The target is a radical SAM protein from Eubacteriales, possibly a single domain of it. The site combines a helical face with neighbouring loops and strands, and the binder is a 64-residue minibinder with two helices. Every structure and effect on binding described here comes from computation, not experiment.

Target sequence: MPRALFEKLGNARFISHLDLMRLFQRAFKRAGLPLTHTQGFNPRPSVSIALPLSLGAESRCELLDFDLEQPVSLDDIRDRLNDALIDGIRVREVYDGGAKIKNLALLQSRLILEYDAGVPEGGEEAIRELFTREALILEKKNRNGVTQQNIIPMIRDLKMSRISEGELELSVLHCCQNPSLNPMQLGAAIGKYLPERTPDYIRVCREEIYTEEKTVFR

Starting binder, the first parent: MTLLERLEEELSFYQNMAKAYKKEYEQDGDKSGEAVKEYNESMASRKAVIEEDKAKIAEVKAAQ

Co-folded model of the target and the binder:
């Protein structure tokens, strides 16, 4: 089953997961790449994204699984899709023999914390200390009410740097499947435990996907 | 960019997307009950996101 590695950048970050799926289905049709359909009562085009991206987040490493009615060379698929897609969505590579989706384990995410009035005094140091604690407890909603979840075990590595007067960068390696951490929860932790250091805005970009063994997942 | 500038860029994008979606629907010949239902549900969702961003912008401006 072929897989496309694609990026979703710039204003394309505002395209919802459902609209992204519609955009791809239309792109396959316009490119002359007819999709097979799933079996069952309600057949659907054989196209799926394993890790839906949060609205507003960017990614360099989205994965689209699809199946075509007829064989087409992998480079031709990439080129035809790119001719039919919109600005900000670009297929980097199309390949066969991709790893099983159940083996997705970790994401490398880049967060930019933006401060309109500049990073608060001592803010970089306070945020660095925050994520060195043994526990950061955040609320998790479930069917029996609200429970508490420690996000620290889901953070496998975190690096921080100041990149301008008003911007801090967090580079975080974190769980993305069983368990899963949404990188925006790092912002929630700052808001809960360091309210005076809360950023005005957070930009998120998925940079890479890994197996549990920290090999690049494709 | 400031928070206000970020929110205004986002709002503009969602408004343009909703306009484009409506235009495509109006040009499409398929007005079956299922197509109309899908359009109405999607447009309601898009409008809700737009109103949320407008409310956030108003809140930020009031705090300045």
């Amino acid at each position: 089953m072929p897989r496309a590695l694609f990026e979703k950048l710039g204003n394309a970050r505002f395209i919802s997961h459902l609209d992204l799926m519609r955009l791809f289905q239309r792109a396959f049709k316009r490119a002359g790449l007819p999709l097979t359909h799933t079996q069952g009562f309600n057949p659907r085009p054989s196209v799926s994204i394993a890790l839906p991206l949060s609205l507003g987040a960017e990614s360099r490493c989205e994965l689209l699984d699809f199946d075509l009615e007829q064989p087409v060379s992998l480079d031709d698929i990439r080129d035809r899709l790119n001719d039919a897609l919109i600005d900000g969505i670009r297929v980097r590579e199309v390949y066969d023999g991709g790893a099983k989706i159940k083996n997705l384990a970790l994401l490398q995410s880049r967060l930019i914390l933006e401060y309109d009035a500049g990073v608060p005094e001592g803010g970089e140091e306070a945020i660095r200390e925050l994520f060195t604690r043994e526990a950061l407890i955040l609320e998790k909603k479930n069917r029996n009410g609200v429970t508490q979840q420690n996000i620290i075990p889901m953070i496998r590595d975190l690096k921080m740097s100041r990149i301008s007067e008003g911007e801090l960068e967090l580079s975080v390696l974190h769980c993305c499947q069983n368990p899963s951490l949404n990188p925006m929860q790092l912002g929630a932790a700052i808001g809960k435990y360091l309210p005076e250091r809360t950023p005005d805005y957070i930009r998120v970009c998925r940079e890479e996907i890994y197996t549990e063994e920290k090999t690049v997942f494709r | 960019m400031t928070l206000l500038e970020r929110l205004e860029e986002e709002l503009s994008f969602y408004q343009n997307m909703a306009k484009a979606y409506k235009k495509e629907y109006e040009q499409d010949g398929d007005k079956s009950g299922e197509a109309v239902k899908e359009y109405n549900e999607s447009m309601a969702s898009r409008k809700a996101v737009i109103e949320e961003d407008k409310a956030k912008i108003a809140e930020v401006k009031a705090a300045q």

Each candidate is made from the parent, the best design so far, and compared with it. Edits always refer to the binder.

The p.Leu3Lys + p.Glu38Asp + p.Ser45Arg combination sharply reduces predicted affinity. In the parent, Leu3 in helix 1 lies against target Asp200 and hydrogen-bonds through the backbone to target Asp116. In helix 2, Glu38 forms a salt bridge with target Arg22, while Ser45 has no consistent partner. The candidate cannot be placed reliably, so the responsible edit is unclear.

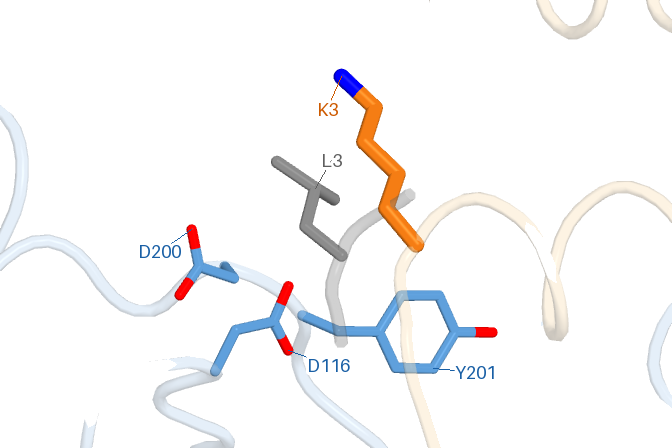
The p.Leu3Lys edit beside target Asp116, Asp200 and Tyr201, with the old side chain gray, the new one orange and target residues blue. Dashes in these pictures mark polar contacts in a single prediction; some don't hold up in repeat predictions, and the text doesn't count them.

For p.Glu10Ala, predicted binding is much lower. Glu10 in helix 1 rests against target Phe14, and with alanine no dependable binding mode emerges. The short methyl group probably cannot cover the ring as glutamate does.

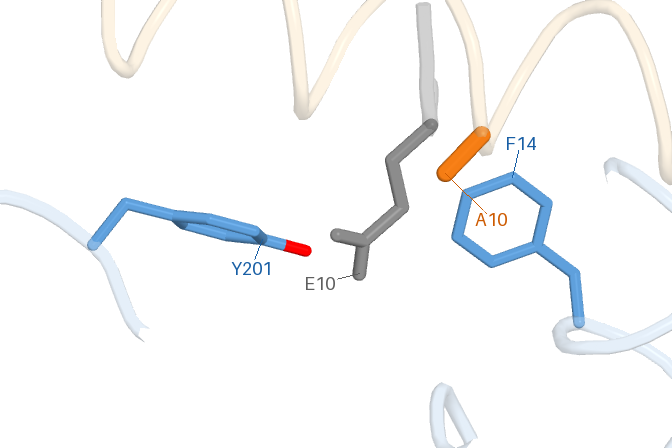
The p.Glu10Ala edit near target Phe14 and Tyr201.

Binding is modelled for p.Arg6Ile + p.Glu10Leu + p.Phe13Asp, which hurts it greatly. These helix 1 edits remove the Arg6 salt bridge to target Glu114, replace Glu10, and put a charge where Phe13 meets target Asn11, Phe14 and Ile15. Any could be costly, and the candidate's placement is too uncertain to say which.

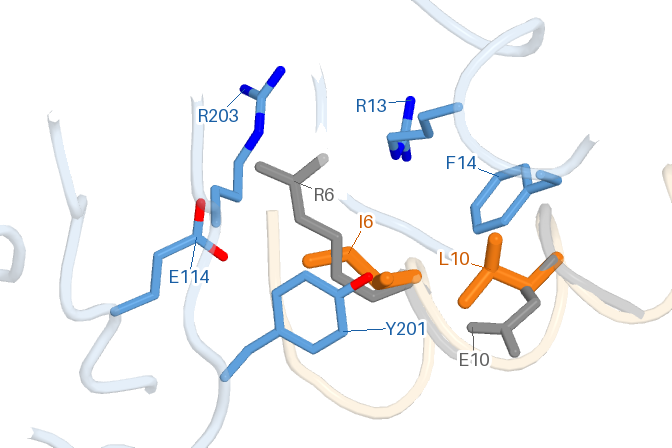
The p.Arg6Ile and p.Glu10Leu edits, laid onto the parent's pose, with target Arg13, Phe14, Glu114, Tyr201 and Arg203.

The p.Leu3Lys substitution alone strongly reduces predicted affinity. Lysine might seem suited to target Asp116 and Asp200, but no reliable complex results. The contacts do not explain why.

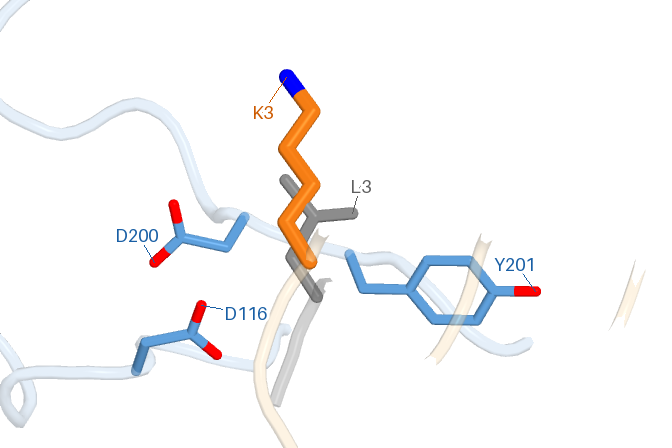
The p.Leu3Lys edit with target Asp116, Asp200 and Tyr201.

For p.Glu8Gln + p.Ser45Arg + p.Val49Phe, predicted binding is higher. None of the original residues has a consistent target contact, and neither does Gln8 in helix 1. In helix 2, Arg45 approaches the like-charged target Arg22, while Phe49 reaches target Leu55. That hydrophobic contact is a plausible source of the gain, although the edits are not separated. This candidate becomes the parent.

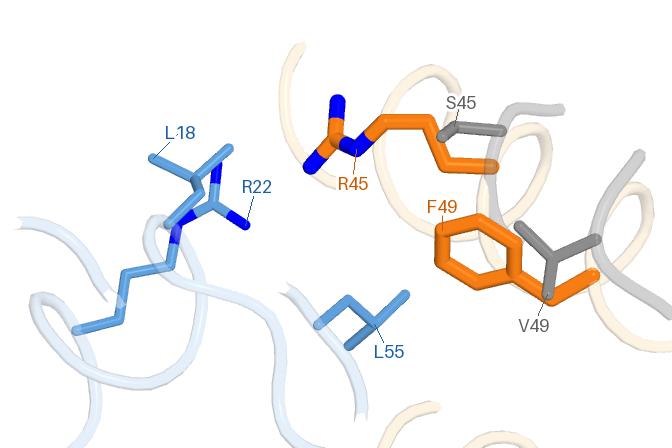
The p.Ser45Arg and p.Val49Phe edits near target Leu18, Arg22 and Leu55.

Binding is modelled for p.Glu10Lys, which weakens it severely. The contact of Glu10 with target Phe14 gives way to an uncertain placement of the binder. Since both lysine and alanine fare poorly, length alone seems insufficient, and glutamate's charge or shape may matter.

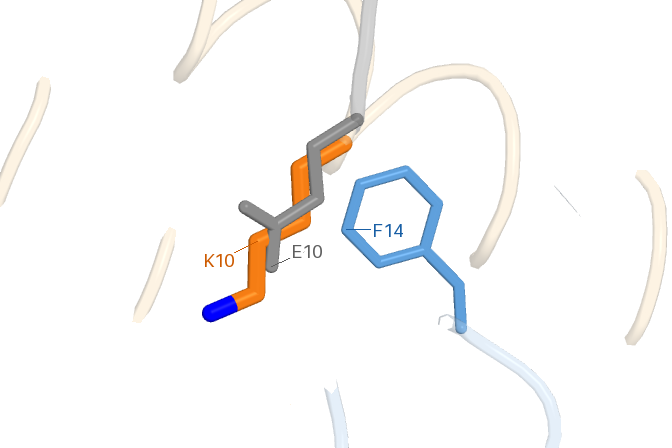
The p.Glu10Lys edit beside target Phe14.

The p.Glu9Arg + p.Phe13Tyr + p.Glu38Phe combination greatly reduces predicted affinity. It removes the salt bridges from Glu9 in helix 1 to target Arg13 and from Glu38 to target Arg22, and adds a hydroxyl to the Phe13 ring. Repulsion between Arg9 and target Arg13 is possible, but there is no trustworthy structure to confirm it.

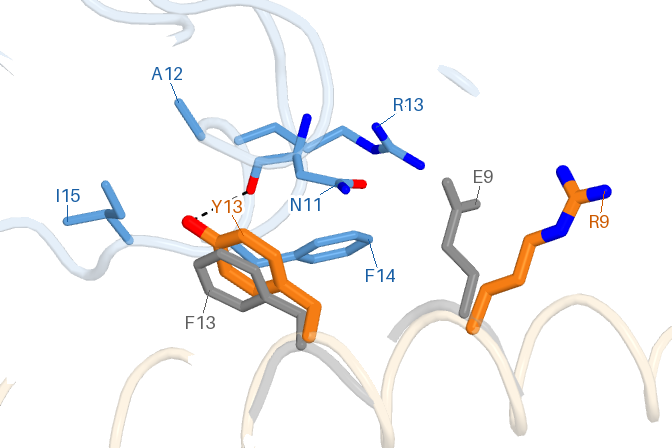
The p.Phe13Tyr and p.Glu9Arg edits with target Asn11, Ala12, Arg13, Phe14 and Ile15.

For p.Leu3Lys + p.Glu9Val + p.Arg46Gln, predicted binding is much higher. Lys3 only grazes target Asp116. Val9 gives up the salt bridge to target Arg13 and lightly brushes target Asn11 and Phe14. In helix 2, Gln46 replaces a salt bridge to target Asp19 with a hydrogen bond.

Elsewhere, binder Arg6 loses its proximity to target Arg13 and Arg203 and pairs with target Asp116. Binder Tyr14 hydrogen-bonds to the backbone of target Phe14, and binder Met17 meets target Asp19. The gain may reflect this resettling, and no single edit can be credited. The effect of p.Leu3Lys, damaging alone in the starting design, appears to depend on context. This candidate becomes the parent.

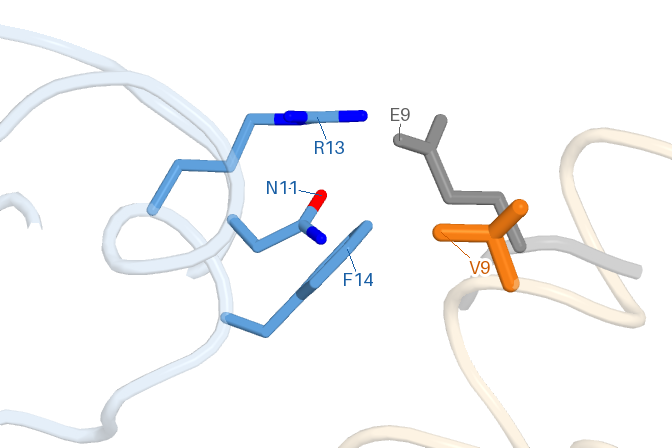
The p.Glu9Val edit near target Asn11, Arg13 and Phe14.

Binding is modelled for p.Arg45His, which hurts it. In this parent, Arg45 lies along target Leu18 and forms a salt bridge with target Asp19. Histidine touches both but offers only a hydrogen bond, and binder Met17 and Tyr21 lose contact with Asp19. New contacts with target Arg26 and Lys29 do not compensate, suggesting that a long, positive side chain fits better here.

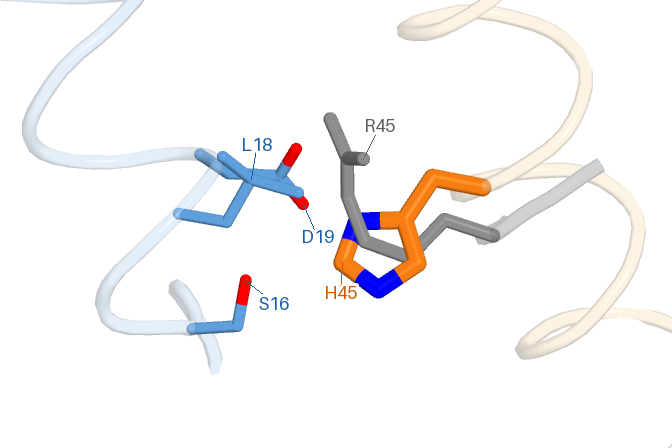
The p.Arg45His edit with target Ser16, Leu18 and Asp19.

The p.Arg6His substitution enhances predicted affinity. Arg6 forms salt bridges with target Glu114 and Asp116, whereas His6 nestles against Glu114 and hydrogen-bonds to it, keeping the contact with target Tyr201. Binder Thr2 and Lys3 settle onto target Asp116, and Lys3 also meets target Asp200, although binder Tyr14 loses its hydrogen bond. The compact ring probably lets the start of helix 1 sit closer. This candidate becomes the parent.

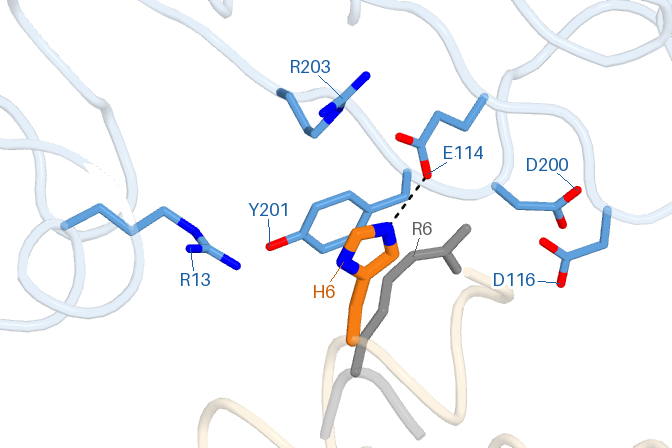
The p.Arg6His edit among target Arg13, Glu114, Asp116, Asp200, Tyr201 and Arg203.

For p.Thr2Tyr, predicted binding is lower. Thr2, in the loop before helix 1, rests on target Asp116, while tyrosine merely skims target Asp200. Binder Lys3 loses its backbone hydrogen bond to Asp116, and His6 loses its hold on target Glu114. The bulky ring seems to unseat this end of the binder.

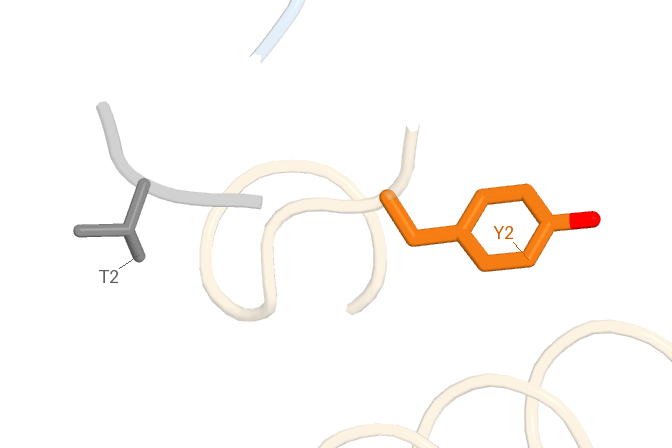
The p.Thr2Tyr edit, with the old binder laid onto the new pose and no target residue close enough to draw.

Binding is modelled for p.Thr2Arg + p.Lys3Tyr + p.His6Lys, which weakens it. Arg2 and Lys6 both form salt bridges with target Glu114, while keeping the contacts with target Asp116 and Tyr201, respectively. Tyr3, however, loses the backbone hydrogen bond to Asp116 and touches the target only lightly. Close fit may matter more here than added charge pairing.

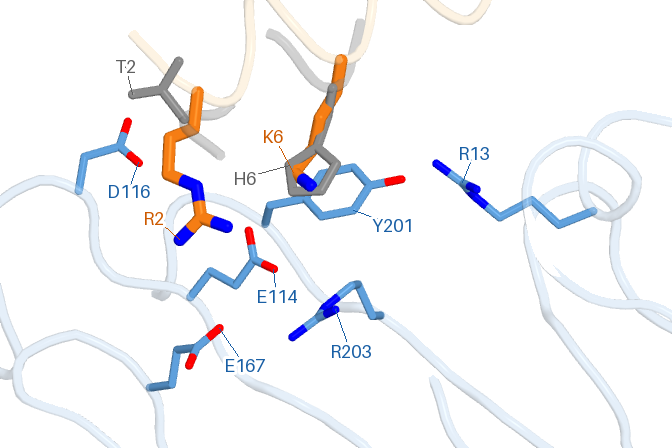
The p.His6Lys and p.Thr2Arg edits with target Arg13, Glu114, Asp116, Glu167, Tyr201 and Arg203.

The p.Met17Val + p.Tyr21Gly + p.Glu38Phe combination reduces predicted affinity. In helix 1, Met17 touches target Asp19, and Tyr21 hydrogen-bonds to it while leaning on target Arg22. Neither smaller replacement keeps a consistent contact, and glycine may also destabilize the helix. Phe38 lies against both target residues but cannot retain the salt bridge to Arg22.

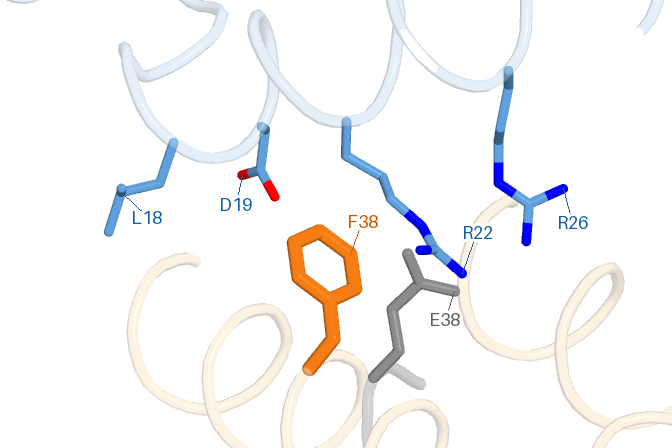
The p.Glu38Phe edit near target Leu18, Asp19, Arg22 and Arg26.

For p.Glu10Tyr + p.Glu24Met + p.Ser42Ala, predicted binding is far lower. Tyr10 keeps the contact with target Phe14 and adds a hydrogen bond to target Tyr201. In helix 1, Met24 trades salt bridges with target Arg22 and Arg26 for contact with target Leu23 and Arg26. In helix 2, Ala42 loses serine's faint contact with target Asp19 and Arg22. Removing either glutamate could explain the drop.

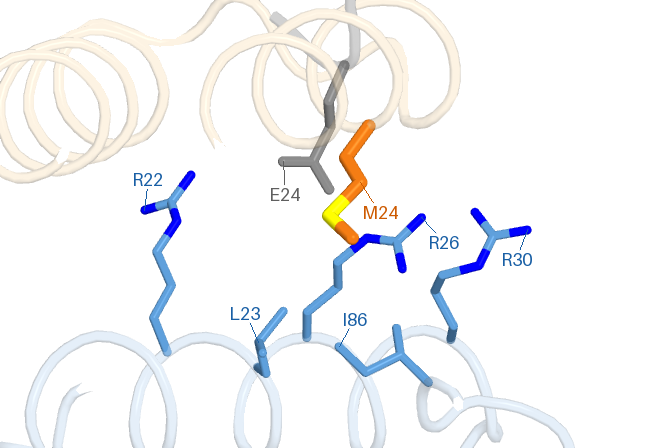
The p.Glu24Met edit with target Arg22, Leu23, Arg26, Arg30 and Ile86.

Binding is modelled for p.Phe49Asp, which hurts it greatly. Phe49 covers target Ser16 and Leu55, whereas aspartate finds no lasting partner. Binder Tyr21 also leaves target Asp19. This single edit suggests that the large hydrophobic ring helps anchor the interface.

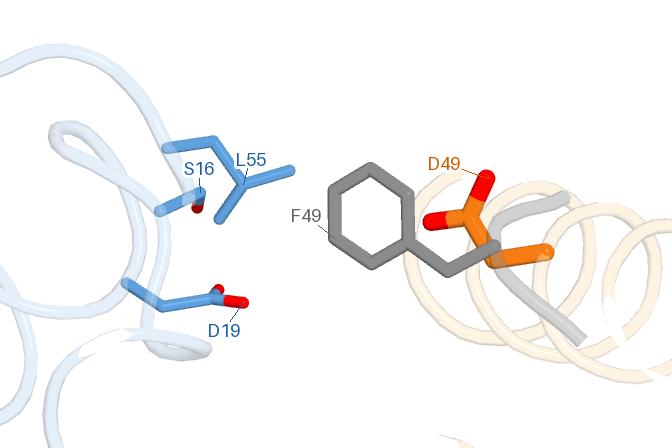
The p.Phe49Asp edit near target Ser16, Asp19 and Leu55.

The best design overall is the p.Arg6His candidate, which carries p.Leu3Lys + p.Arg6His + p.Glu8Gln + p.Glu9Val + p.Ser45Arg + p.Arg46Gln + p.Val49Phe. Its interface is confidently modelled, and its predicted binding is far stronger than that of the starting design.

Final sequence: MTKLEHLQVELSFYQNMAKAYKKEYEQDGDKSGEAVKEYNESMARQKAFIEEDKAKIAEVKAAQ

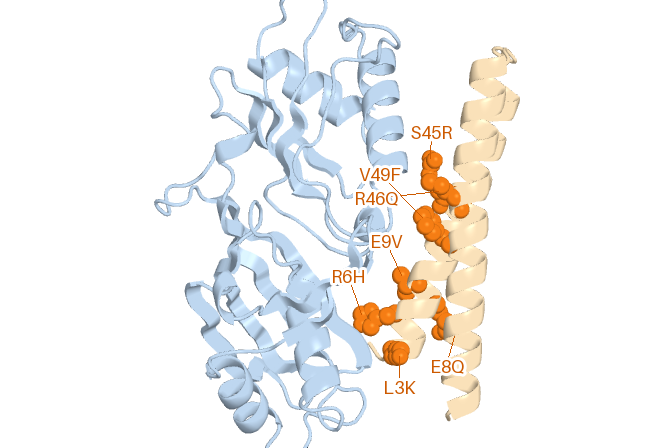
The final complex, with the target pale blue, the binder pale orange and side chains that differ from the start as orange spheres.

The predictions favor a binder with Phe49 over target Ser16 and Leu55, Glu10 against target Phe14, and Arg45 spanning target Leu18 and Asp19. Beside target Glu114 and Tyr201, they favor a compact hydrogen-bonding His6, with a small Thr2 and the position 3 backbone near target Asp116. Single edits support the choices at positions 2, 6, 10, 45 and 49.

Evidence from combined edits is less direct. It favors Phe13 against target Asn11, Phe14 and Ile15; Met17, Tyr21 and Gln46 around target Asp19; and acidic Glu24 and Glu38 facing the target's Arg22 and Arg26 patch. The predictions disfavor replacing Glu10, a bulky ring at position 2, histidine at 45, an acid at 49, and adding salt bridges at the expense of a close fit.